Tuning a nanobody against a VapC family toxin

The surface this nanobody came to cover was a patchwork of helices and loops, with small alanines and greasy leucines lying among charged side chains. It belonged to a VapC family toxin from a type II toxin-antitoxin system of Acidobacteriaceae.

The target sequence: MRVLLDTQVVYIAAGLGGTELPKNVREVMQDPGTESCLSSASVMEIAIKNVLSEAHTRQAVLDLRVTIIPFEPRHAYRLFSLPPHHRDPFDRMLIATALAEDVPLASGDRVFRRYKGLQVLWR

The starting nanobody: QVQLQESGGGLVQAGGSLRLSCAASGTTLSIYHAGWYRQAPGKEREFVATITFVGITKYADSVKGRFTISRDNAKNTVYLQMNSLKPEDTAVYYCAVLWIGLNPNKGDFEYWGQGTQVTVSS

The predicted pose of the binder on its target:
């Protein structure tokens, strides 16, 4: 099973903030049959917002055993058909990636549930 | 099953230094936050330091600047370097670990070691 992680999941796993991952996300990430994915757009978001250092980000990618999905033209073209529920370009890039890859998105953002065809993991 | 074993405790004079080690078995520490707690006789267990799986650290005010938490994932070990020791640092020191999806700031760690005694004489 492949799952795309919202950038917030990396922050929570790194111990930032006062929240925990919900049980269904924890079960999926701990399952050895799961391929956890992170978009290069999320790496860009971390860098631009300066939330984690490059060293900490690289360590998180390694230790979480995530696969980086490059943000490609086919993901970018998917943006043209996205309803304008979000203003944050990084959120829109993640949604477009999840839809184009046909994979669930692990995110606590309730607005993500408004996108038709997007499976959101957060319980 | 994750098991933790502390070592490096002992008797030391005030102003001295000790390095505690916490060796893990049954898992790799790379997917865990780690922490050190201590308990003096007649007192509640208190927070000393934490290190997240990516290396972000926090310290209790009473030890800040004197103690350093670190980790070596290749050796599956967490360390506590304790410098400028005071008699008030006398306690049993416990290593603890918590899976990365849980909140290390709550203090409810999943697995605990047996503890190592640190005694600081004046």
């Amino acid at each position: 099973m492949r799952v795309l992680l919202d950038t917030q999941v990396v922050y929570i796993a790194a111990g930032l903030g006062g929240t925990e991952l919900p049980k269904n996300v924890r079960e999926v990430m701990q399952d050895p049959g799961t391929e956890s994915c992170l978009s290069s757009a999320s790496v860009m978001e971390i860098a631009i917002k300066n939330v984690l250092s490059e060293a900490h980000t690289r360590q998180a990618v390694l230790d979480l055993r995530v696969t980086i999905i490059p943000f490609e033209p086919r993901h970018a073209y998917r943006l043209f058909s996205l309803p304008p529920h979000h203003r944050d370009p990084f959120d829109r890039m993640l949604i477009a990636t999840a839809l184009a890859e046909d994979v669930p998105l692990a995110s606590g953002d309730r607005v993500f549930r408004r996108y038709k065809g997007l499976q959101v993991l957060w319980r | 099953q994750v098991q933790l074993q502390e070592s490096g405790g002992g008797l030391v004079q005030a102003g001295g230094s000790l390095r505690l080690s916490c060796a893990a078995s049954g898992t790799t520490l790379s997917i865990y936050h780690a922490g050190w707690y201590r308990q003096a006789p007649g007192k509640e267990r208190e927070f000393v330091a934490t290190i997240t799986f990516v290396g972000i650290t926090k310290y209790a005010d009473s030890v800040k600047g004197r103690f350093t938490i670190s980790r070596d994932n290749a050796k599956n070990t967490v360390y506590l370097q304790m410098n400028s020791l005071k008699p008030e640092d006398t306690a049993v020191y416990y290593c603890a670990v918590l899976w990365i999806g849980l909140n290390p700031n709550k203090g409810d760690f999943e697995y605990w070691g047996q503890g190592t005694q640190v005694t600081v004489s004046s």

Every structure and every shift in binding described here came from computation, and none was checked by experiment. Each trial made one or more replacements in the parent sequence, meaning the best design so far, and was judged against it. At the outset, the calculation could not place the nanobody on the toxin with any confidence.

The first trial made L102->P in CDR3, the nanobody's third binding loop, where the leucine had no reliable contacts to describe. The calculation disfavored it. The variant had no settled position either, so contacts could not explain the result.

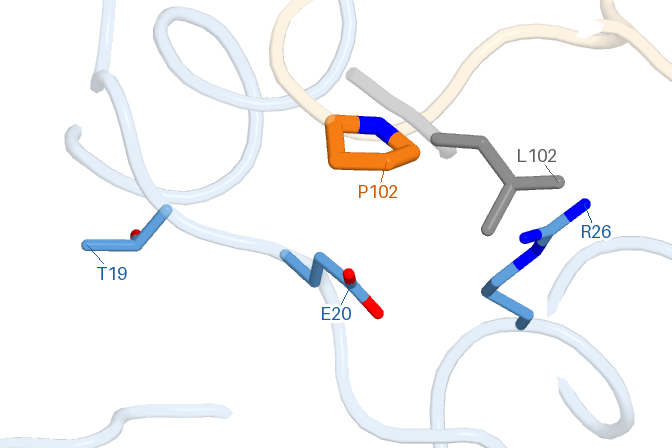
L102->P near target T19, E20 and R26, with the old side chain in gray, the new one in orange and target residues in blue. Only one of the repeated predictions is pictured each time, with dashes for its possible hydrogen bonds; the text counts only contacts that most of the models share.

The second trial, T52->S/V54->Q, changed two CDR2 residues whose partners were likewise unknown. The pair was predicted to weaken binding. The nanobody's placement remained uncertain, leaving no structural explanation, and the starting sequence stayed as parent.

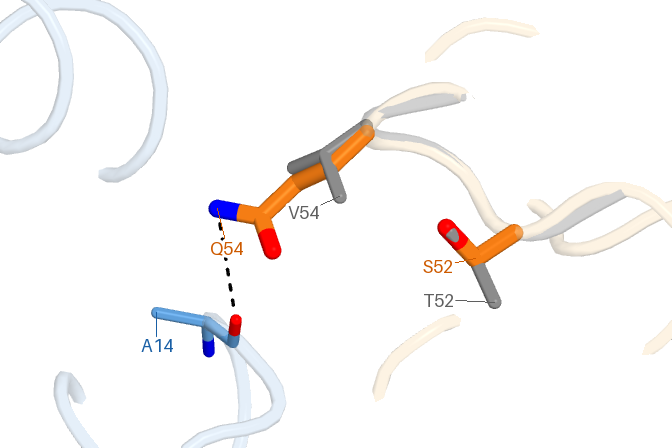
T52->S/V54->Q beside target A14, with the old binder laid onto the new pose.

The third trial, I31->T/I100->A, shrank one isoleucine in CDR1 and another in CDR3, neither with known contacts. It was predicted to stabilize the complex greatly, and it became the parent sequence. The nanobody now took up a defined position, with T31 against target L64 and A100 against target A13. Smaller side chains may have let the loops settle closer to these helical residues, though the two contributions could not be separated.

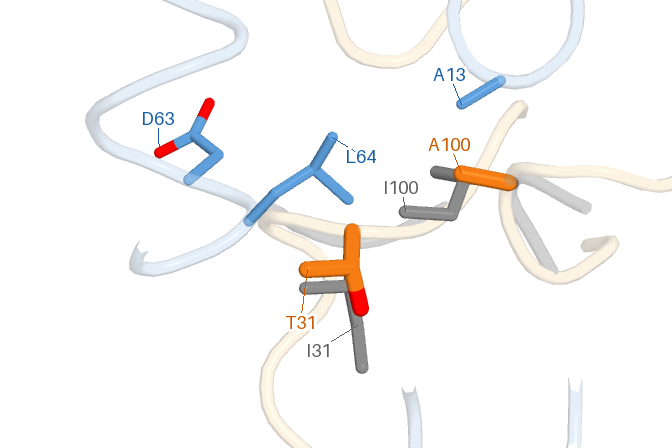
I31->T/I100->A with target A13, D63 and L64.

Next came F53->L/L102->R. In CDR2, F53 lay across target A13, A14, A60, D63 and L64, while L102 in CDR3 rested on target E20 and R26. The modelled interface improved, and both replacements were carried forward.

L53 kept target A60, D63 and L64, and R102 formed a salt bridge with target E20, despite sitting near the like charge of target R26. Binder T52 gained a hydrogen bond to the backbone of target A14, and binder W99 reached target L21. In exchange, binder H33 lost its hold on target A13 and A14, and binder K106 its salt bridge to target E20. Arginine plausibly suited an acidic neighbor better than leucine had, but neither replacement was tried alone.

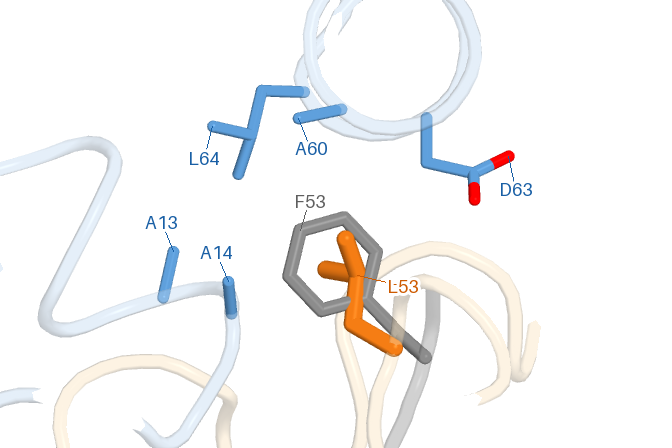
F53->L among target A13, A14, A60, D63 and L64.

The fifth trial was A100->V/G101->S. Binder A100 touched target A13, and G101 shared a backbone-to-backbone hydrogen bond with target L21. The calculation strongly disfavored the pair, and it was dropped. The nanobody no longer had a dependable position, perhaps because this stretch of CDR3 lay too close to the target for a branched valine or for any side chain at 101.

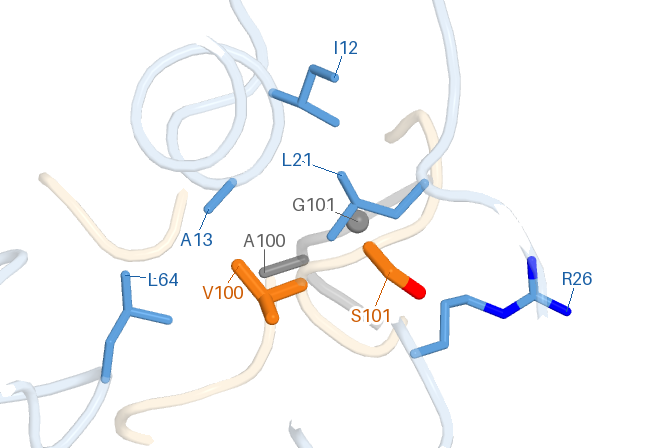
A100->V/G101->S with target I12, A13, L21, R26 and L64.

H33->L replaced a CDR1 histidine that only grazed target I12, A13, A14 and G15. It was expected to hurt, so the histidine stayed. Leucine found no steady partner, binder T52 lost its hydrogen bond to target A14, and binder L53 slipped off target A60. The histidine may have helped to position CDR2 despite touching so little itself.

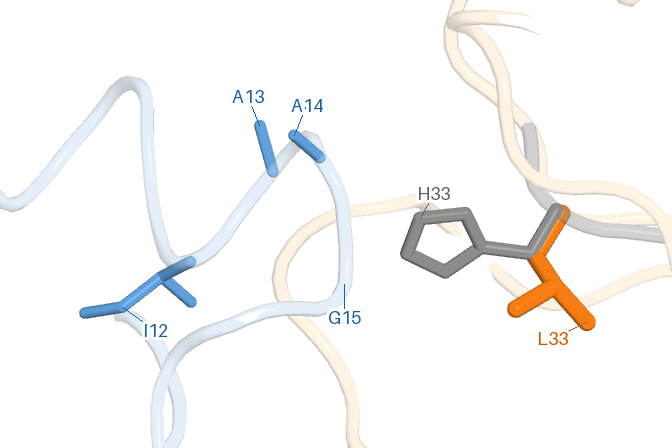
H33->L beside target I12, A13, A14 and G15.

In the seventh trial, P104->N exchanged a CDR3 proline that rested on target G15. The modelled interface deteriorated, and the parent sequence was retained. Asparagine made no lasting contact, and although binder N103 gained a hydrogen bond to the backbone of target G18, the bond from binder T52 to target A14 disappeared. Proline probably offered both a stiffer loop and a ring that could lie against glycine's exposed backbone.

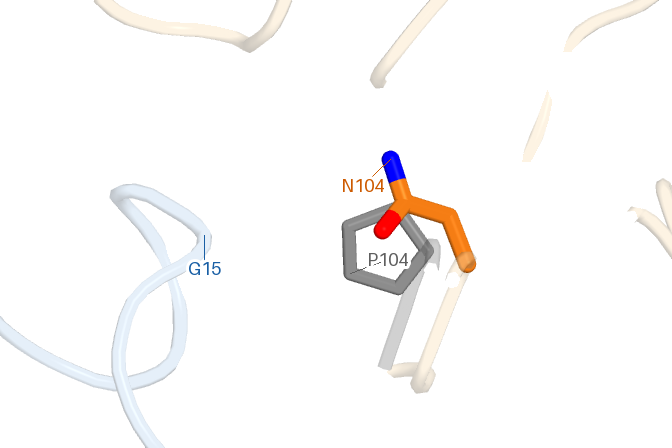
P104->N next to target G15.

R102->D/K106->F altered two positive residues in CDR3: R102, paired with target E20, and K106, which only brushed it. This was predicted to destabilize the complex severely and was not kept. No reliable binding position remained. Aspartate would turn an attraction to target E20 into a repulsion, a likely cause, although the phenylalanine may have contributed.

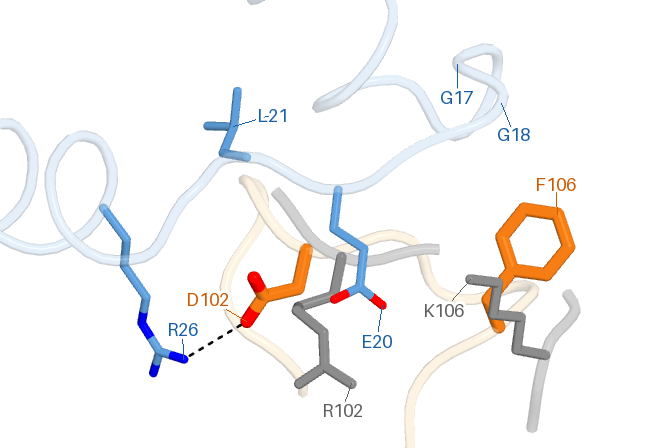
R102->D/K106->F with target G17, G18, E20, L21 and R26.

The ninth trial was W99->M/A100->M. Binder W99 spread over target L21, R26, M29 and Q30, next to A100 on target A13. Predicted binding was essentially unchanged, and the parent sequence stood.

M99 held only target R26 and Q30, but M100 stretched from target A13 to R26, M29, Q30 and L64. Binder H33 engaged more closely, while other contacts went, including the salt bridge from binder E110 to target R26. The longer residue at 100 seemed to fill in for the smaller one at 99, so position 100 did not always have to be small.

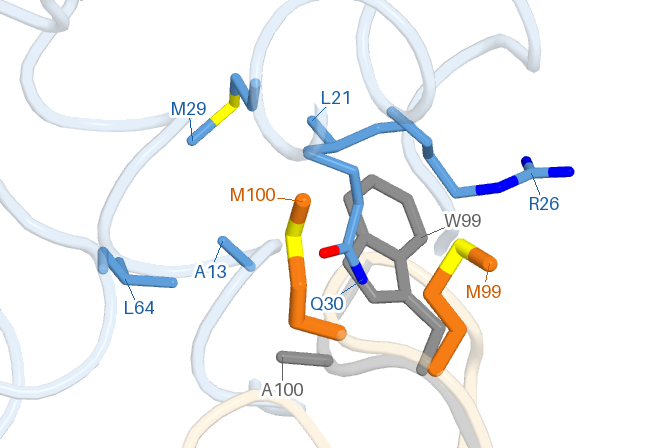
W99->M/A100->M with target A13, L21, R26, M29, Q30 and L64.

V54->A trimmed a CDR2 valine that sat against target A14, H56 and A60. The calculation favored it, and it joined the parent sequence. Alanine kept the same partners, and binder S30 gained a hydrogen bond to target R65. A methyl group was apparently enough for this spot, and losing the branches may have let the neighboring loops sit more comfortably.

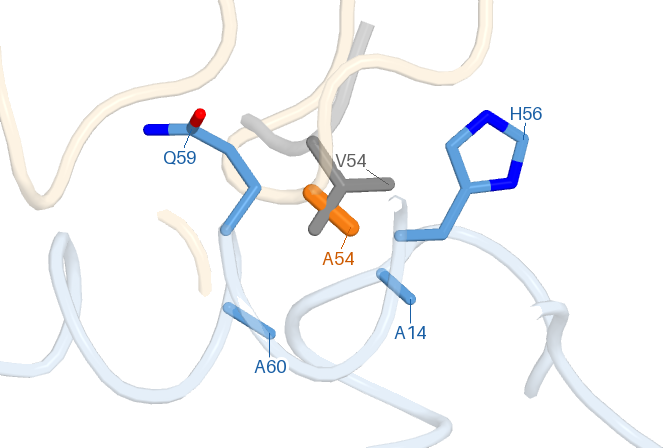
V54->A among target A14, H56, Q59 and A60.

The eleventh trial made G101->K/N103->G in CDR3. G101 had its backbone bond to target L21, while N103 leaned on target E20 and hydrogen bonded to it through its own backbone. The pair was expected to hurt badly and was set aside. The variant could not be placed with confidence. Lysine may have crowded the backbone pairing, and the new glycine may have loosened the loop.

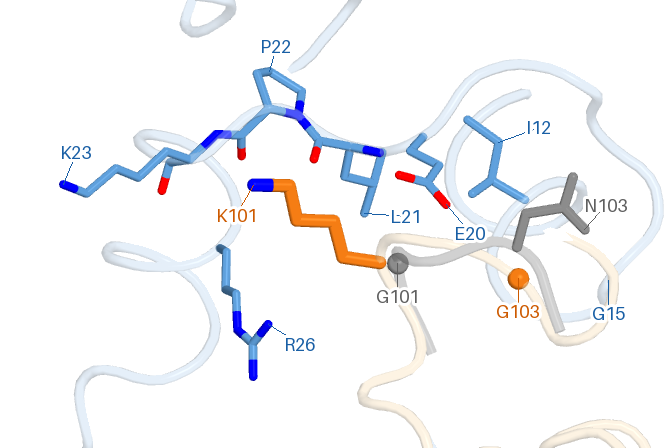
G101->K/N103->G laid onto the earlier design's pose, near target residues including I12, E20, L21 and R26.

G101->H changed only the glycine that paired with the backbone of target L21. It was predicted to weaken binding sharply, so glycine remained. Again the nanobody lost its defined position, and this time the loss could be assigned to 101 alone. Glycine probably allowed a close approach, or a backbone shape, that other residues would struggle to match.

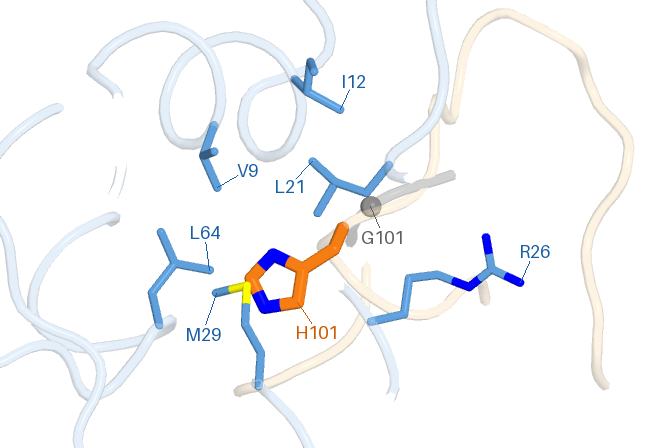
G101->H with target V9, I12, L21, R26, M29 and L64.

G101->I/R102->K replaced the same glycine, bonded to target L21, along with the arginine bridging to target E20. The modelled interface deteriorated drastically, and neither was adopted. No trustworthy arrangement emerged. Since lysine preserved the positive charge, the missing glycine was the likelier cause, in line with the serine, lysine and histidine variants at 101.

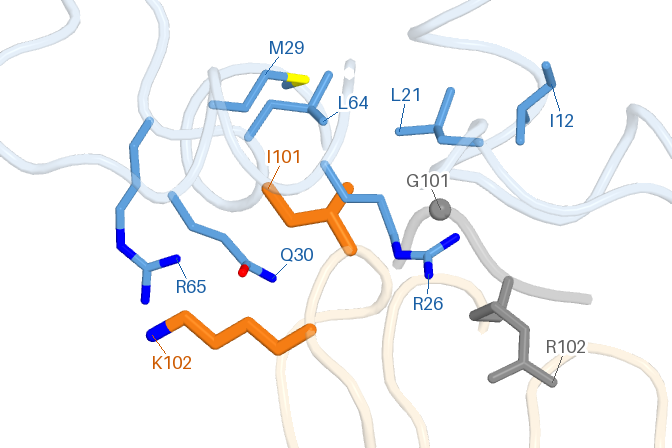
G101->I/R102->K near target residues including I12, L21, R26 and M29.

The fourteenth trial, N103->T, changed the CDR3 asparagine that lay against target E20 and bonded to it through the backbone. The calculation disfavored it, and the parent sequence held. Threonine kept both interactions, but binder P104 left target G15 and binder S30 lost its bond to target R65. The local contacts did not explain the result, though a branched residue might have nudged the loop.

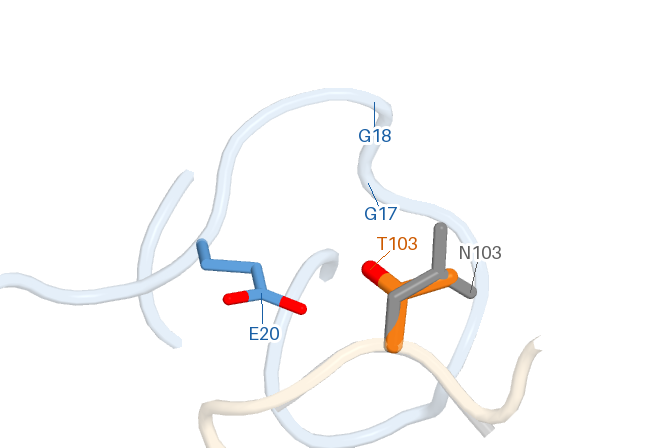
N103->T beside target G17, G18 and E20.

L53->N put a polar side chain of similar size where the binder's leucine touched target A13, A60, D63 and L64. It was predicted to destabilize the complex, and leucine was kept. Asparagine reached only target A13 and L64, and binder A54 parted from target H56. An amide was probably a poor match for this largely nonpolar patch, where it would shed water without gaining a hydrogen bond.

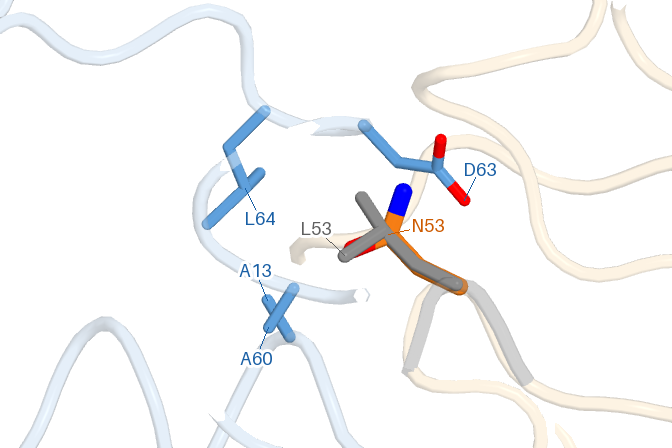
L53->N among target A13, A60, D63 and L64.

G55->A/R102->Y combined a replacement at a CDR2 glycine, which skimmed target H56 and Q59, with one at the arginine paired to target E20. It was expected to hurt and went no further. A55 stayed at the fringe, while Y102 turned to target R26, lying against it and forming a hydrogen bond. Binder N103 shifted toward target G18 and T19, losing its backbone bond to E20, and binder W99 and L53 let go of target L21 and A60, respectively. The new contacts seemingly did not repay the lost salt bridge, though the alanine could have shared the blame.

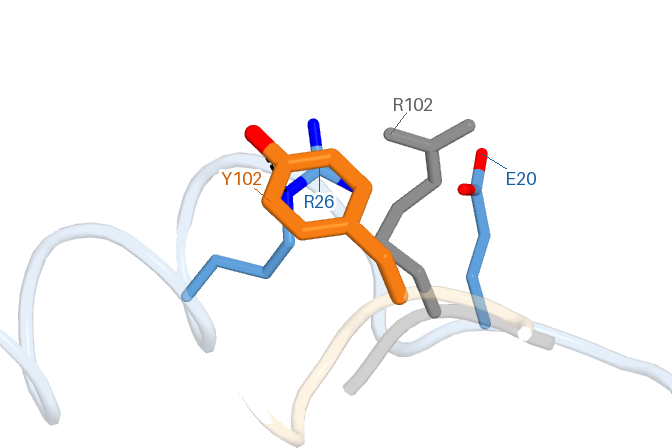
R102->Y with target E20 and R26.

L53->F/G55->L added bulk to CDR2, where L53 covered target A13, A60, D63 and L64 and G55 hardly met target H56 and Q59. The calculation disfavored it heavily, leaving the parent sequence in place. F53 added target A14 and L55 met target Q59, but binder S30 lost its hydrogen bonds to target D63 and R65, and binder A54 lost target H56. Either larger side chain may have propped its neighbors away from the surface.

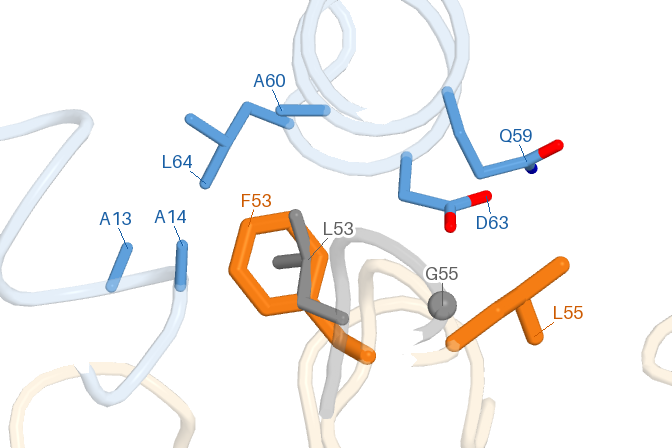
L53->F/G55->L with target A13, A14, Q59, A60, D63 and L64.

I56->L swapped isomers at a CDR2 position that touched target L16 and H56. The calculation was indifferent, and isoleucine stayed. Leucine kept both partners and added target A14, while binder S30 lost its bond to target R65. Either hydrophobic shape appeared to serve.

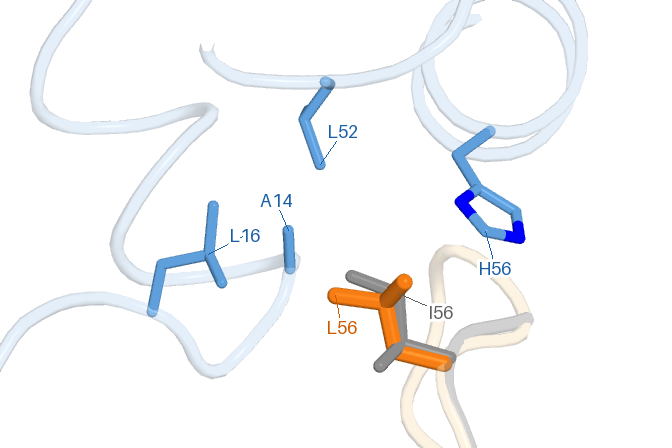
I56->L with target A14, L16, L52 and H56.

The best design overall was the one from the tenth trial, carrying I31->T/F53->L/V54->A/I100->A/L102->R. It had a confidently modelled interface and was predicted to bind far better than the starting nanobody.

Its sequence: QVQLQESGGGLVQAGGSLRLSCAASGTTLSTYHAGWYRQAPGKEREFVATITLAGITKYADSVKGRFTISRDNAKNTVYLQMNSLKPEDTAVYYCAVLWAGRNPNKGDFEYWGQGTQVTVSS

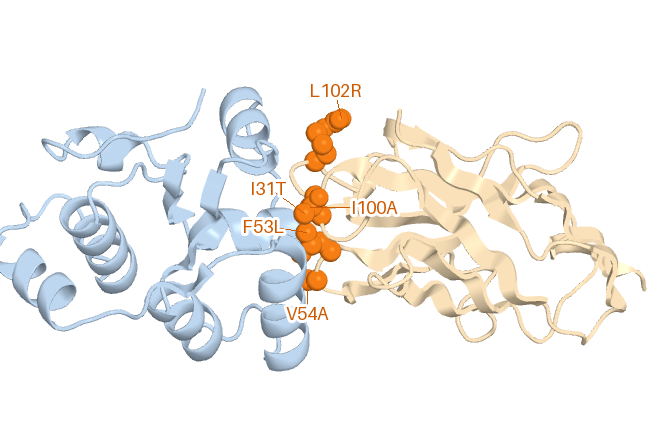
The whole final complex, with the target in pale blue, the binder in pale orange and the side chains that differ from the start as orange spheres.

On the helical patch formed by target A13, A14, A60 and L64, the predictions favored modest nonpolar side chains: leucine at binder position 53 and alanine at 54, with isoleucine or leucine alongside at 56. Hydrogen bonds framed this patch, from binder T52 to target A14, binder S30 to target D63 and R65, and the binder's framework residue N73 to target D63. The large predicted gain came with threonine at 31 and alanine at 100 together.

Along the target loop carrying E20 and L21, the predictions favored glycine at binder position 101 above all, followed in the chain by arginine at 102 to pair with target E20, asparagine at 103 and proline at 104. Binder W99 covered the adjoining helix, where binder E110 paired with target R26, although methionines at both 99 and 100 did about as well. The calculations argued against any side chain tried at 101, a polar amide at 53 and leucine in place of H33. With less certainty, since the replacements came in pairs, they also argued against giving up the positive charge at 102 or adding bulk at 53 and 55.